The target is a bacterial DUF6883 domain-containing protein: MPLPNAENAYVPLSKITRYLLSETHSVGRAKARFFRALGFNERHPELLQEALLEVAREGLVRGILETPYGSKYVVDGQLRTPKGELVWIRTIWIVEAGQDQPRLVTAYPREEE

The starting design is a 79-residue minibinder: NEKERLKRILKELIKNAKKLNKMIQSGNFSKETLENIYKIAKRYLEILKKGEDILSSKKFRRIIEYLEFDLEAIEFLLQ

Predicted complex (target, then binder):
Amino acid sequence: MPLPNAENAYVPLSKITRYLLSETHSVGRAKARFFRALGFNERHPELLQEALLEVAREGLVRGILETPYGSKYVVDGQLRTPKGELVWIRTIWIVEAGQDQPRLVTAYPREEE
Amino acid sequence: NEKERLKRILKELIKNAKKLNKMIQSGNFSKETLENIYKIAKRYLEILKKGEDILSSKKFRRIIEYLEFDLEAIEFLLQ
Repeated sequence: MPLPNAENAYVPLSKITRYLLSETHSVGRAKARFFRALGFNERHPELLQEALLEVAREGLVRGILETPYGSKYVVDGQLRTPKGELVWIRTIWIVEAGQDQPRLVTAYPREEE
Repeated sequence: NEKERLKRILKELIKNAKKLNKMIQSGNFSKETLENIYKIAKRYLEILKKGEDILSSKKFRRIIEYLEFDLEAIEFLLQ
């Protein structure tokens, strides 16, 4: 099952620069090491942004949780790296109540399954 | 000994994390049950992080790190 409205998915630039690539974020530091080892960095944050949007479009919805605040989607897929590799990741997207645009919450390494 | 105790807790955390993931993927669960299992898993993770220097193996630290990612994701889903 594809992510609904994936073509309009949104990855905030601050999510990339202040969380996913931030080595000073207490929770995100380990994720930053992962993404940097794959070739992503702060000089070209748009590359990670674009790679995550591709996961939204091409990935598979693994779970949906409905809440009063919106719908949360677990999307697993392959992340295309600057080195030309494909790596399995899990992403979480939210469509807030009353809206239709998926927005990235987090992303992290996962084995396929 | 404490190292063996922490290894048993790690095994239980892995089991709980797998159960959480299966529940989400199947869609066949109550939110309350998911929250209860998550609370147990989070408690195990906290214990393991306090004893991280005792578990001083690169393998265990990496396993704990990935489990922390999974639990953070579950936490976001439950909010």

The site spans target helices bearing Y19, V27, A30 and K31 and strands bearing L65, V74, R90, I92 and Y108. Binder helix 3 lies across both, while helix 1 approaches target R62, R90 and R110. All structures and binding outcomes here are computed predictions, not measurements. Substituted positions always belong to the binder.

## Round 1

The substitution is L to F at position 77, in helix 3, where leucine rests against target K72, V74 and I92. Our model estimates that binding diminishes. Phenylalanine keeps these neighbors and reaches target L65, which binder F29 loses, so the ring may displace a useful contact.

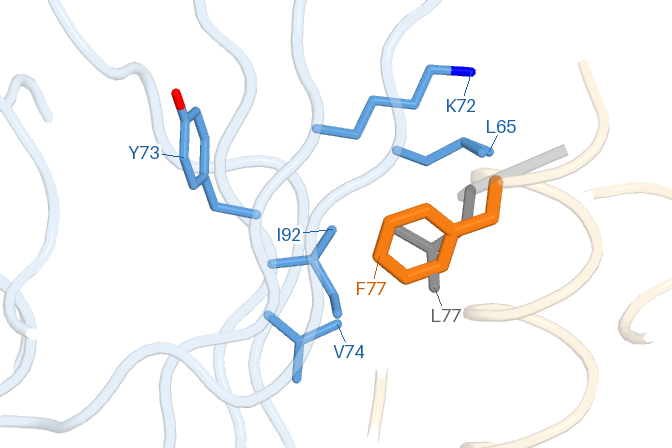
L (gray) to F (orange) at position 77, with target L65, K72, V74 and I92 in blue. The close-ups each come from a single predicted structure, whose polar contacts are dashed; a bond that most other predictions lack is treated as absent in the text.

## Round 2

E to W at position 72 replaces a helix 3 glutamate that hydrogen-bonds to target Y19, touches V27 and forms a salt bridge with K31. This variant is predicted to bind far more loosely. Tryptophan lies against the same residues and target G28, but packing apparently cannot replace the polar bonds.

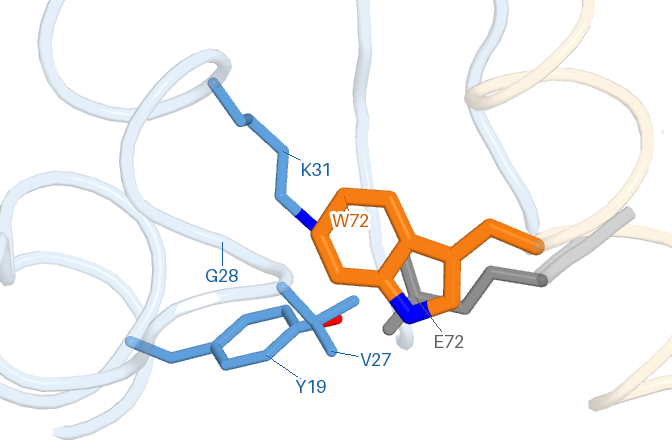
E to W at position 72, with target Y19, V27 and K31.

## Round 3

L to M at position 77 puts a flexible chain where leucine meets target K72, V74 and I92. With this change, modelled binding is compromised. Methionine retains those contacts and adds target L65, suggesting that leucine's branched shape matters more than reach.

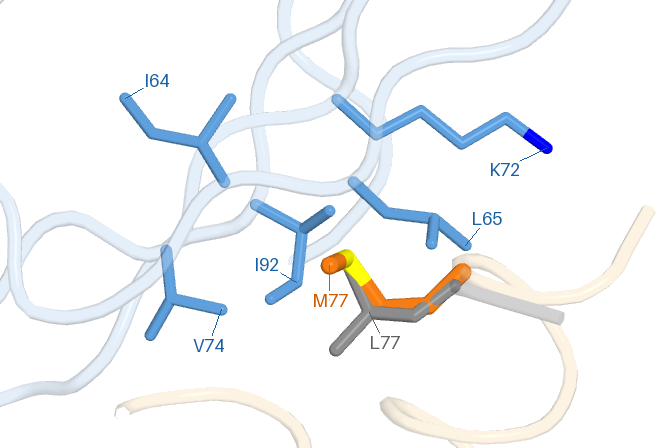
L to M at position 77, with target L65, V74 and I92.

## Round 4

L to W at position 77 exchanges the same leucine for the largest side chain. The predicted effect on binding is strongly detrimental. No reliable bound arrangement emerges, perhaps because the indole cannot fit beside target V74 and I92.

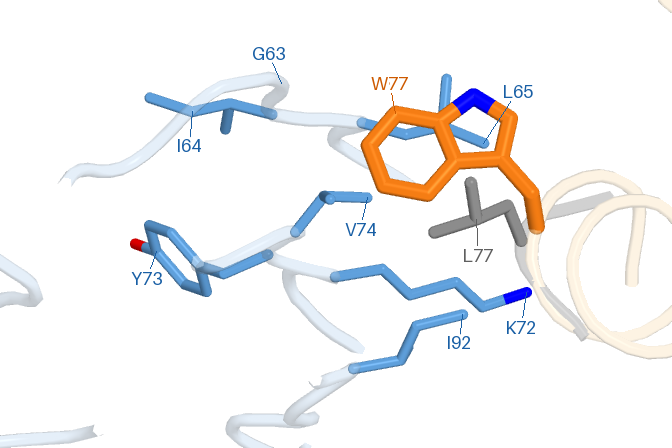
L to W at position 77, with target K72, V74 and I92.

## Round 5

Helix 1 receives K to R at position 18 and Q to D at position 25. The lysine has no lasting target contact, and the glutamine leans on target R62. The target is expected to find this a tighter partner, and it becomes the incumbent.

Binder R18 remains unengaged, while D25 forms salt bridges with target R90 and R110 despite the nearby negative charge of target D76. Binder I24, G27 and F29 gain contacts with target R90, R62 and G63, respectively, and binder D70 loses its bonds to target Y108 and R110. The new charge pairing plausibly helps, although neither substitution is tested alone.

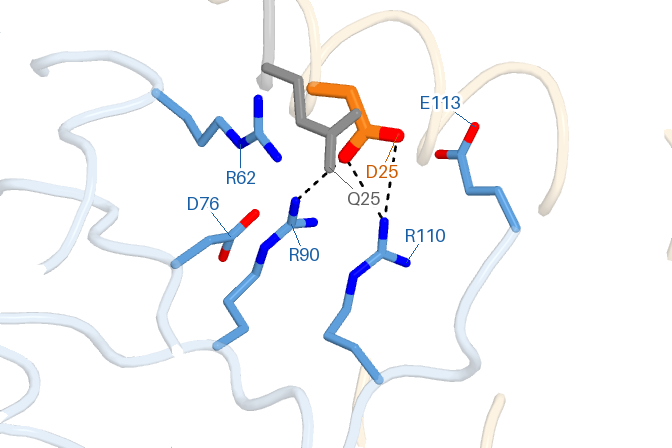
Q to D at position 25, with the old binder overlaid on the new pose near target D76, R90 and R110.

## Round 6

E to K at position 65 and E to Q at position 72 remove helix 3 acids paired with target R33 and K31, respectively. Our model estimates sharply diminished binding. The binder cannot be placed with confidence. Reversing one charge and neutralizing the other probably spoils the match to this basic patch.

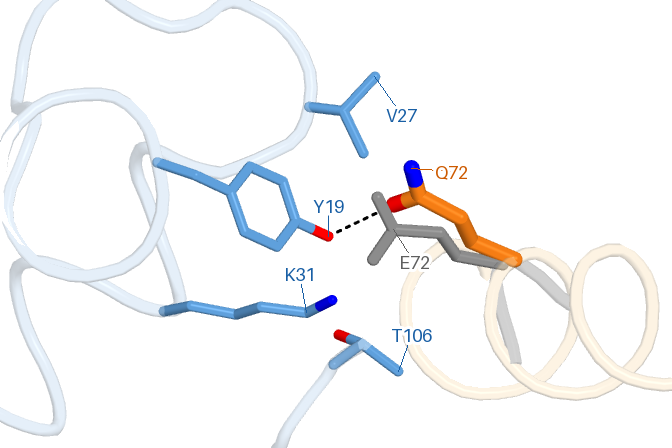
E to Q at position 72, with target Y19, V27 and K31.

## Round 7

F to M at position 69 alters a helix 3 residue nestled among target A30, K31, Y108 and P109. The variant is predicted to bind more tightly and becomes the incumbent. Methionine keeps these neighbors, and binder E72 regains contact with target V27. A flexible hydrophobic chain may settle between target helix and strand more easily than a rigid ring.

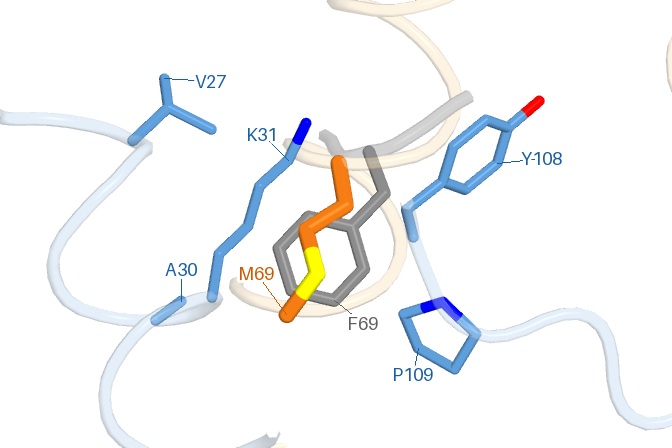
F to M at position 69, with target A30, K31, Y108 and P109.

## Round 8

L to F at position 77 returns on the new incumbent, whose leucine touches target V74 and I92. With this change, modelled binding is severely compromised. The ring leaves I92 and meets target G63, I64, L65 and K72, while binder I24 loses target R90. Extra bulk seems to disturb the surrounding fit.

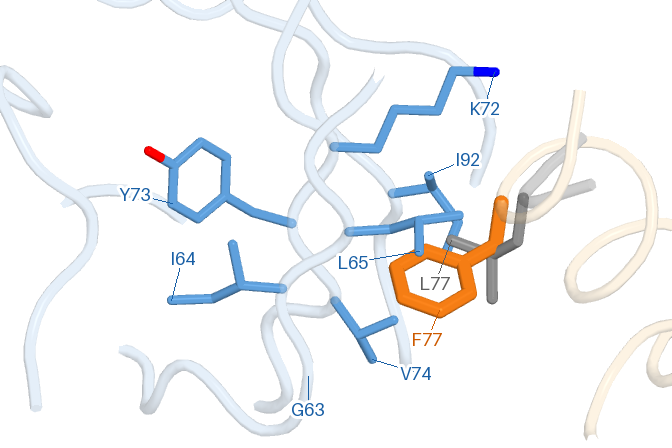
L to F at position 77, with target G63, I64, L65 and I92.

## Round 9

D to A at position 70 removes a helix 3 carboxylate that now only grazes target Y108. The predicted effect on binding is roughly neutral, and the incumbent stays. Alanine sits against Y108, and binder N21 hydrogen-bonds to target R90. The charge appears dispensable in this pose.

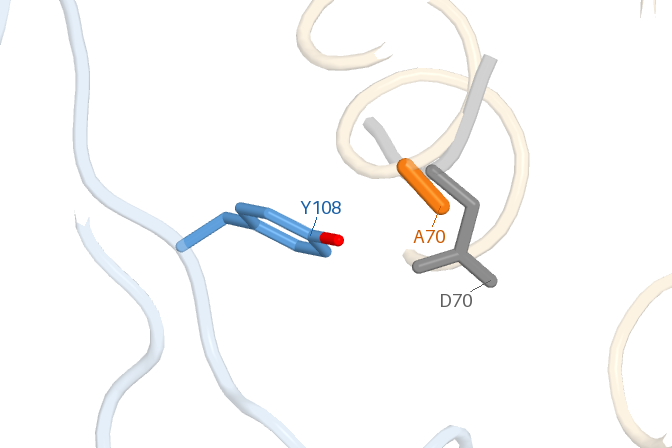
D to A at position 70, with target Y108.

## Round 10

K to E at position 11 accompanies L to F at position 77. The helix 1 lysine has no persistent target partner, while the leucine contacts target V74 and I92. The target is expected to find this a much looser partner. Binder E11 stays unengaged and the contacts change as in round 8, so phenylalanine probably suffices to explain the loss.

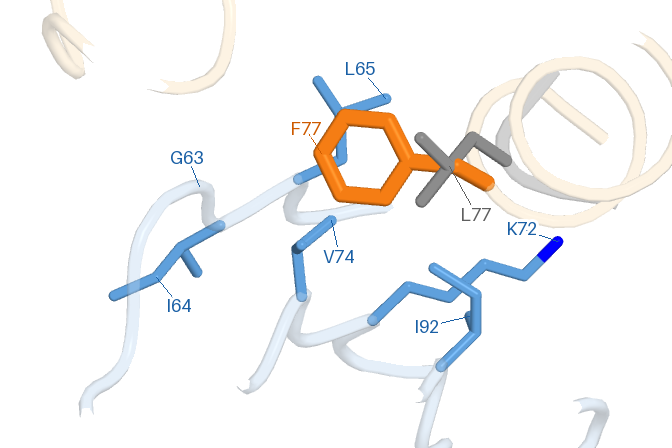
L to F at position 77, with target L65, V74 and I92.

## Round 11

D to P at position 25 replaces the partner of target R90 and R110, and E to L at position 68 replaces a helix 3 residue that skims target V27. Our model estimates greatly diminished binding. Leucine settles on V27, but proline merely brushes target R62 and G63. Lost salt bridges and lost packing by binder I24 likely outweigh new backbone hydrogen bonds to target I64 and K72.

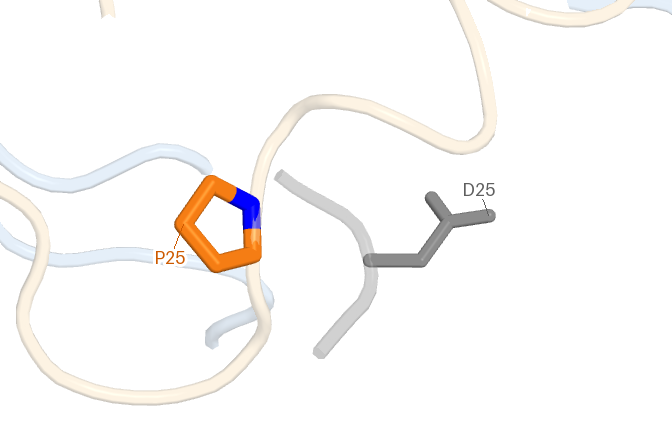
D to P at position 25, with the old binder overlaid on the new pose.

## Round 12

E to M at position 65 comes with E to F at position 68. The first glutamate touches target A30 and pairs with R33, while the second hardly reaches V27. The variant is predicted to bind more loosely. Both replacements pack against those neighbors, but the salt bridge disappears and binder M69 loses target Y108. Hydrophobic contact may be a poor trade for charge pairing here.

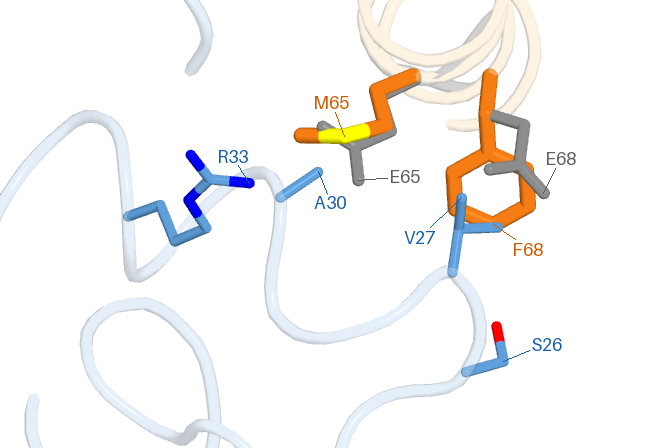
E to M at position 65 and E to F at position 68, with target V27, A30 and R33.

## Round 13

K to M at position 31, in helix 2, joins D to G at position 70. The old residues lightly touch target L65 and Y108, respectively. With both changes, modelled binding is compromised. Binder M31 and L34 now press on L65, G70 still only grazes Y108, and binder I24 loses target V74. Glycine may destabilize helix 3, but neither substitution is isolated.

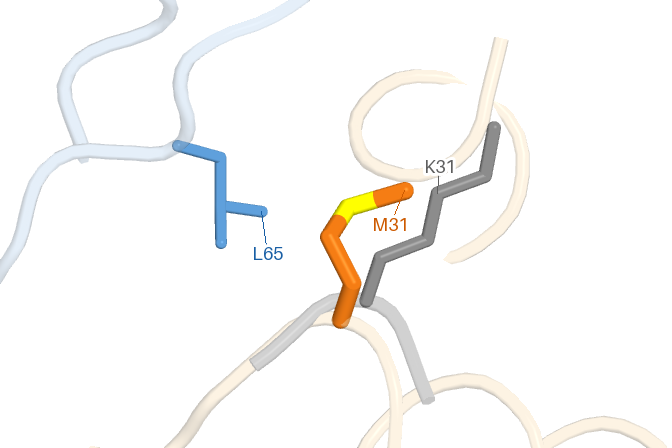
K to M at position 31, with target L65.

## Round 14

E to D at position 65 shortens the acid paired with target R33, and M to L at position 69 reshapes the residue among target A30, K31, Y108 and P109. The predicted effect on binding is detrimental. Aspartate preserves the salt bridge, whereas leucine misses Y108. That gap could explain the loss, though the shorter acid may contribute.

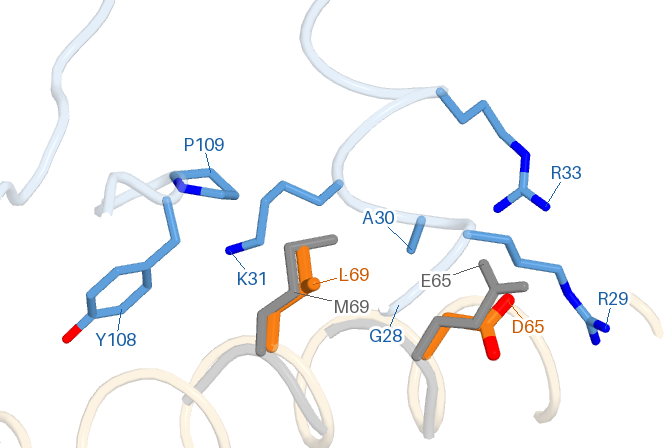
M to L at position 69 and E to D at position 65, with target A30, R33 and Y108.

## Round 15

D to E at position 25 lengthens the acid bridging target R90 and R110. The target is expected to find this a far looser partner. Glutamate keeps only the R110 bridge, suggesting that an extra methylene moves the carboxylate out of place for engaging both arginines.

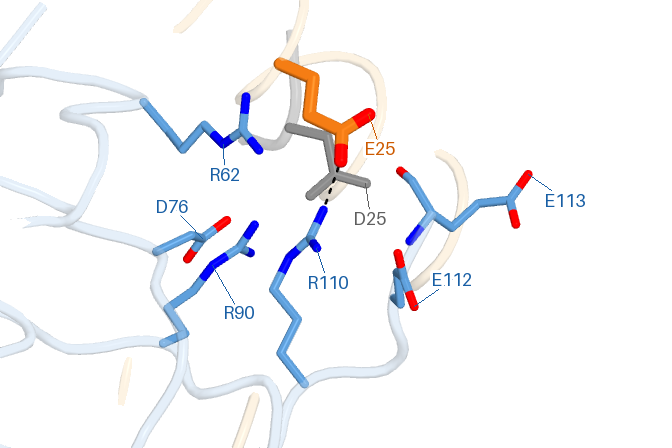
D to E at position 25, with target D76, R90 and R110.

## Round 16

I to E at position 24 introduces charge where helix 1 rests on target V74 and R90. Our model estimates steeply diminished binding. The binder shifts, glutamate only brushes target R62, and binder D25 loses its salt bridges. Isoleucine probably serves as a hydrophobic anchor that positions its neighbor.

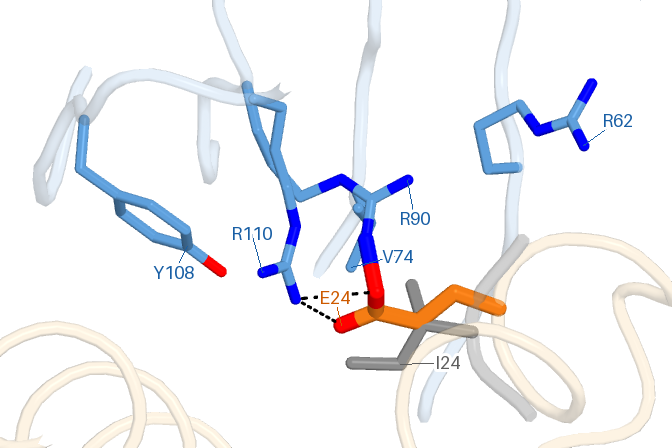
I to E at position 24, with target R62, V74 and R90.

## Round 17

A to W at position 73 and L to I at position 77 both alter helix 3. The alanine faces target Y108, and the leucine faces V74 and I92. The variant is predicted to bind far more loosely. No dependable pose is found. Crowding by tryptophan is plausible, but isoleucine's different branching may also matter.

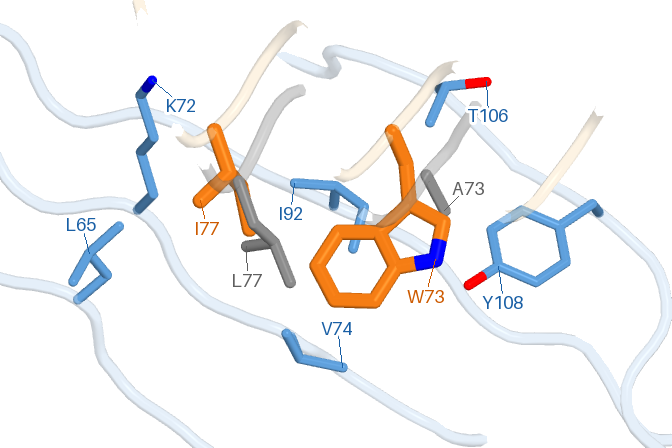
L to I at position 77 and A to W at position 73, with target V74, I92 and Y108.

## Round 18

D to S at position 70 puts a small hydroxyl side chain where aspartate skims target Y108. With this change, modelled binding is essentially untouched, and the incumbent stays. Serine is equally peripheral. Binder N21 and Y66 gain hydrogen bonds to the backbone of target R110, without evident benefit.

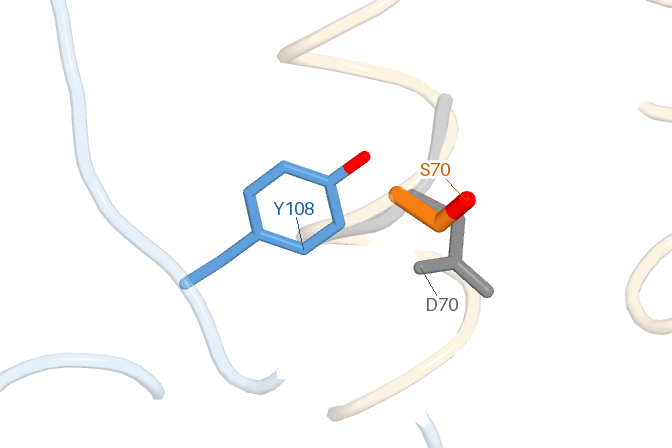
D to S at position 70, with target Y108.

## The final design

The best design comes from round 7 and carries K to R at position 18, Q to D at position 25 and F to M at position 69. It is predicted to bind far better than the start, with a confidently modelled interface.

Its sequence is: NEKERLKRILKELIKNARKLNKMIDSGNFSKETLENIYKIAKRYLEILKKGEDILSSKKFRRIIEYLEMDLEAIEFLLQ

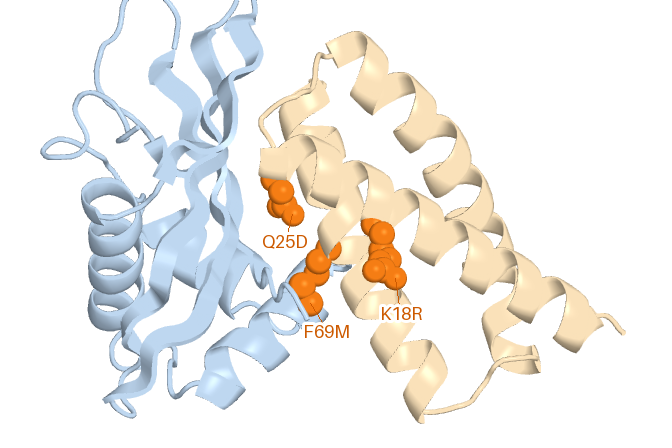
The final complex, with the target pale blue, the binder pale orange and substituted side chains as orange spheres.

The predictions favor well-placed acids around closely fitted hydrophobic residues. On binder helix 1, they prefer aspartate at 25 for target R90 and R110, beside isoleucine at 24 against target V74. On helix 3, they favor glutamate at 65 for target R33 and at 72 for target Y19 and K31, flexible methionine at 69, leucine at 77 and probably a small residue at 73. Binder F76 also lies against target Y19, V105 and T106, but is never varied. Position 70 tolerates alanine or serine.

The predictions disfavor aromatic or longer side chains at 77, an acid at 24, a longer acid at 25, and trading salt bridges for hydrophobic bulk. Against this target, touching more residues often accompanies weaker predicted binding.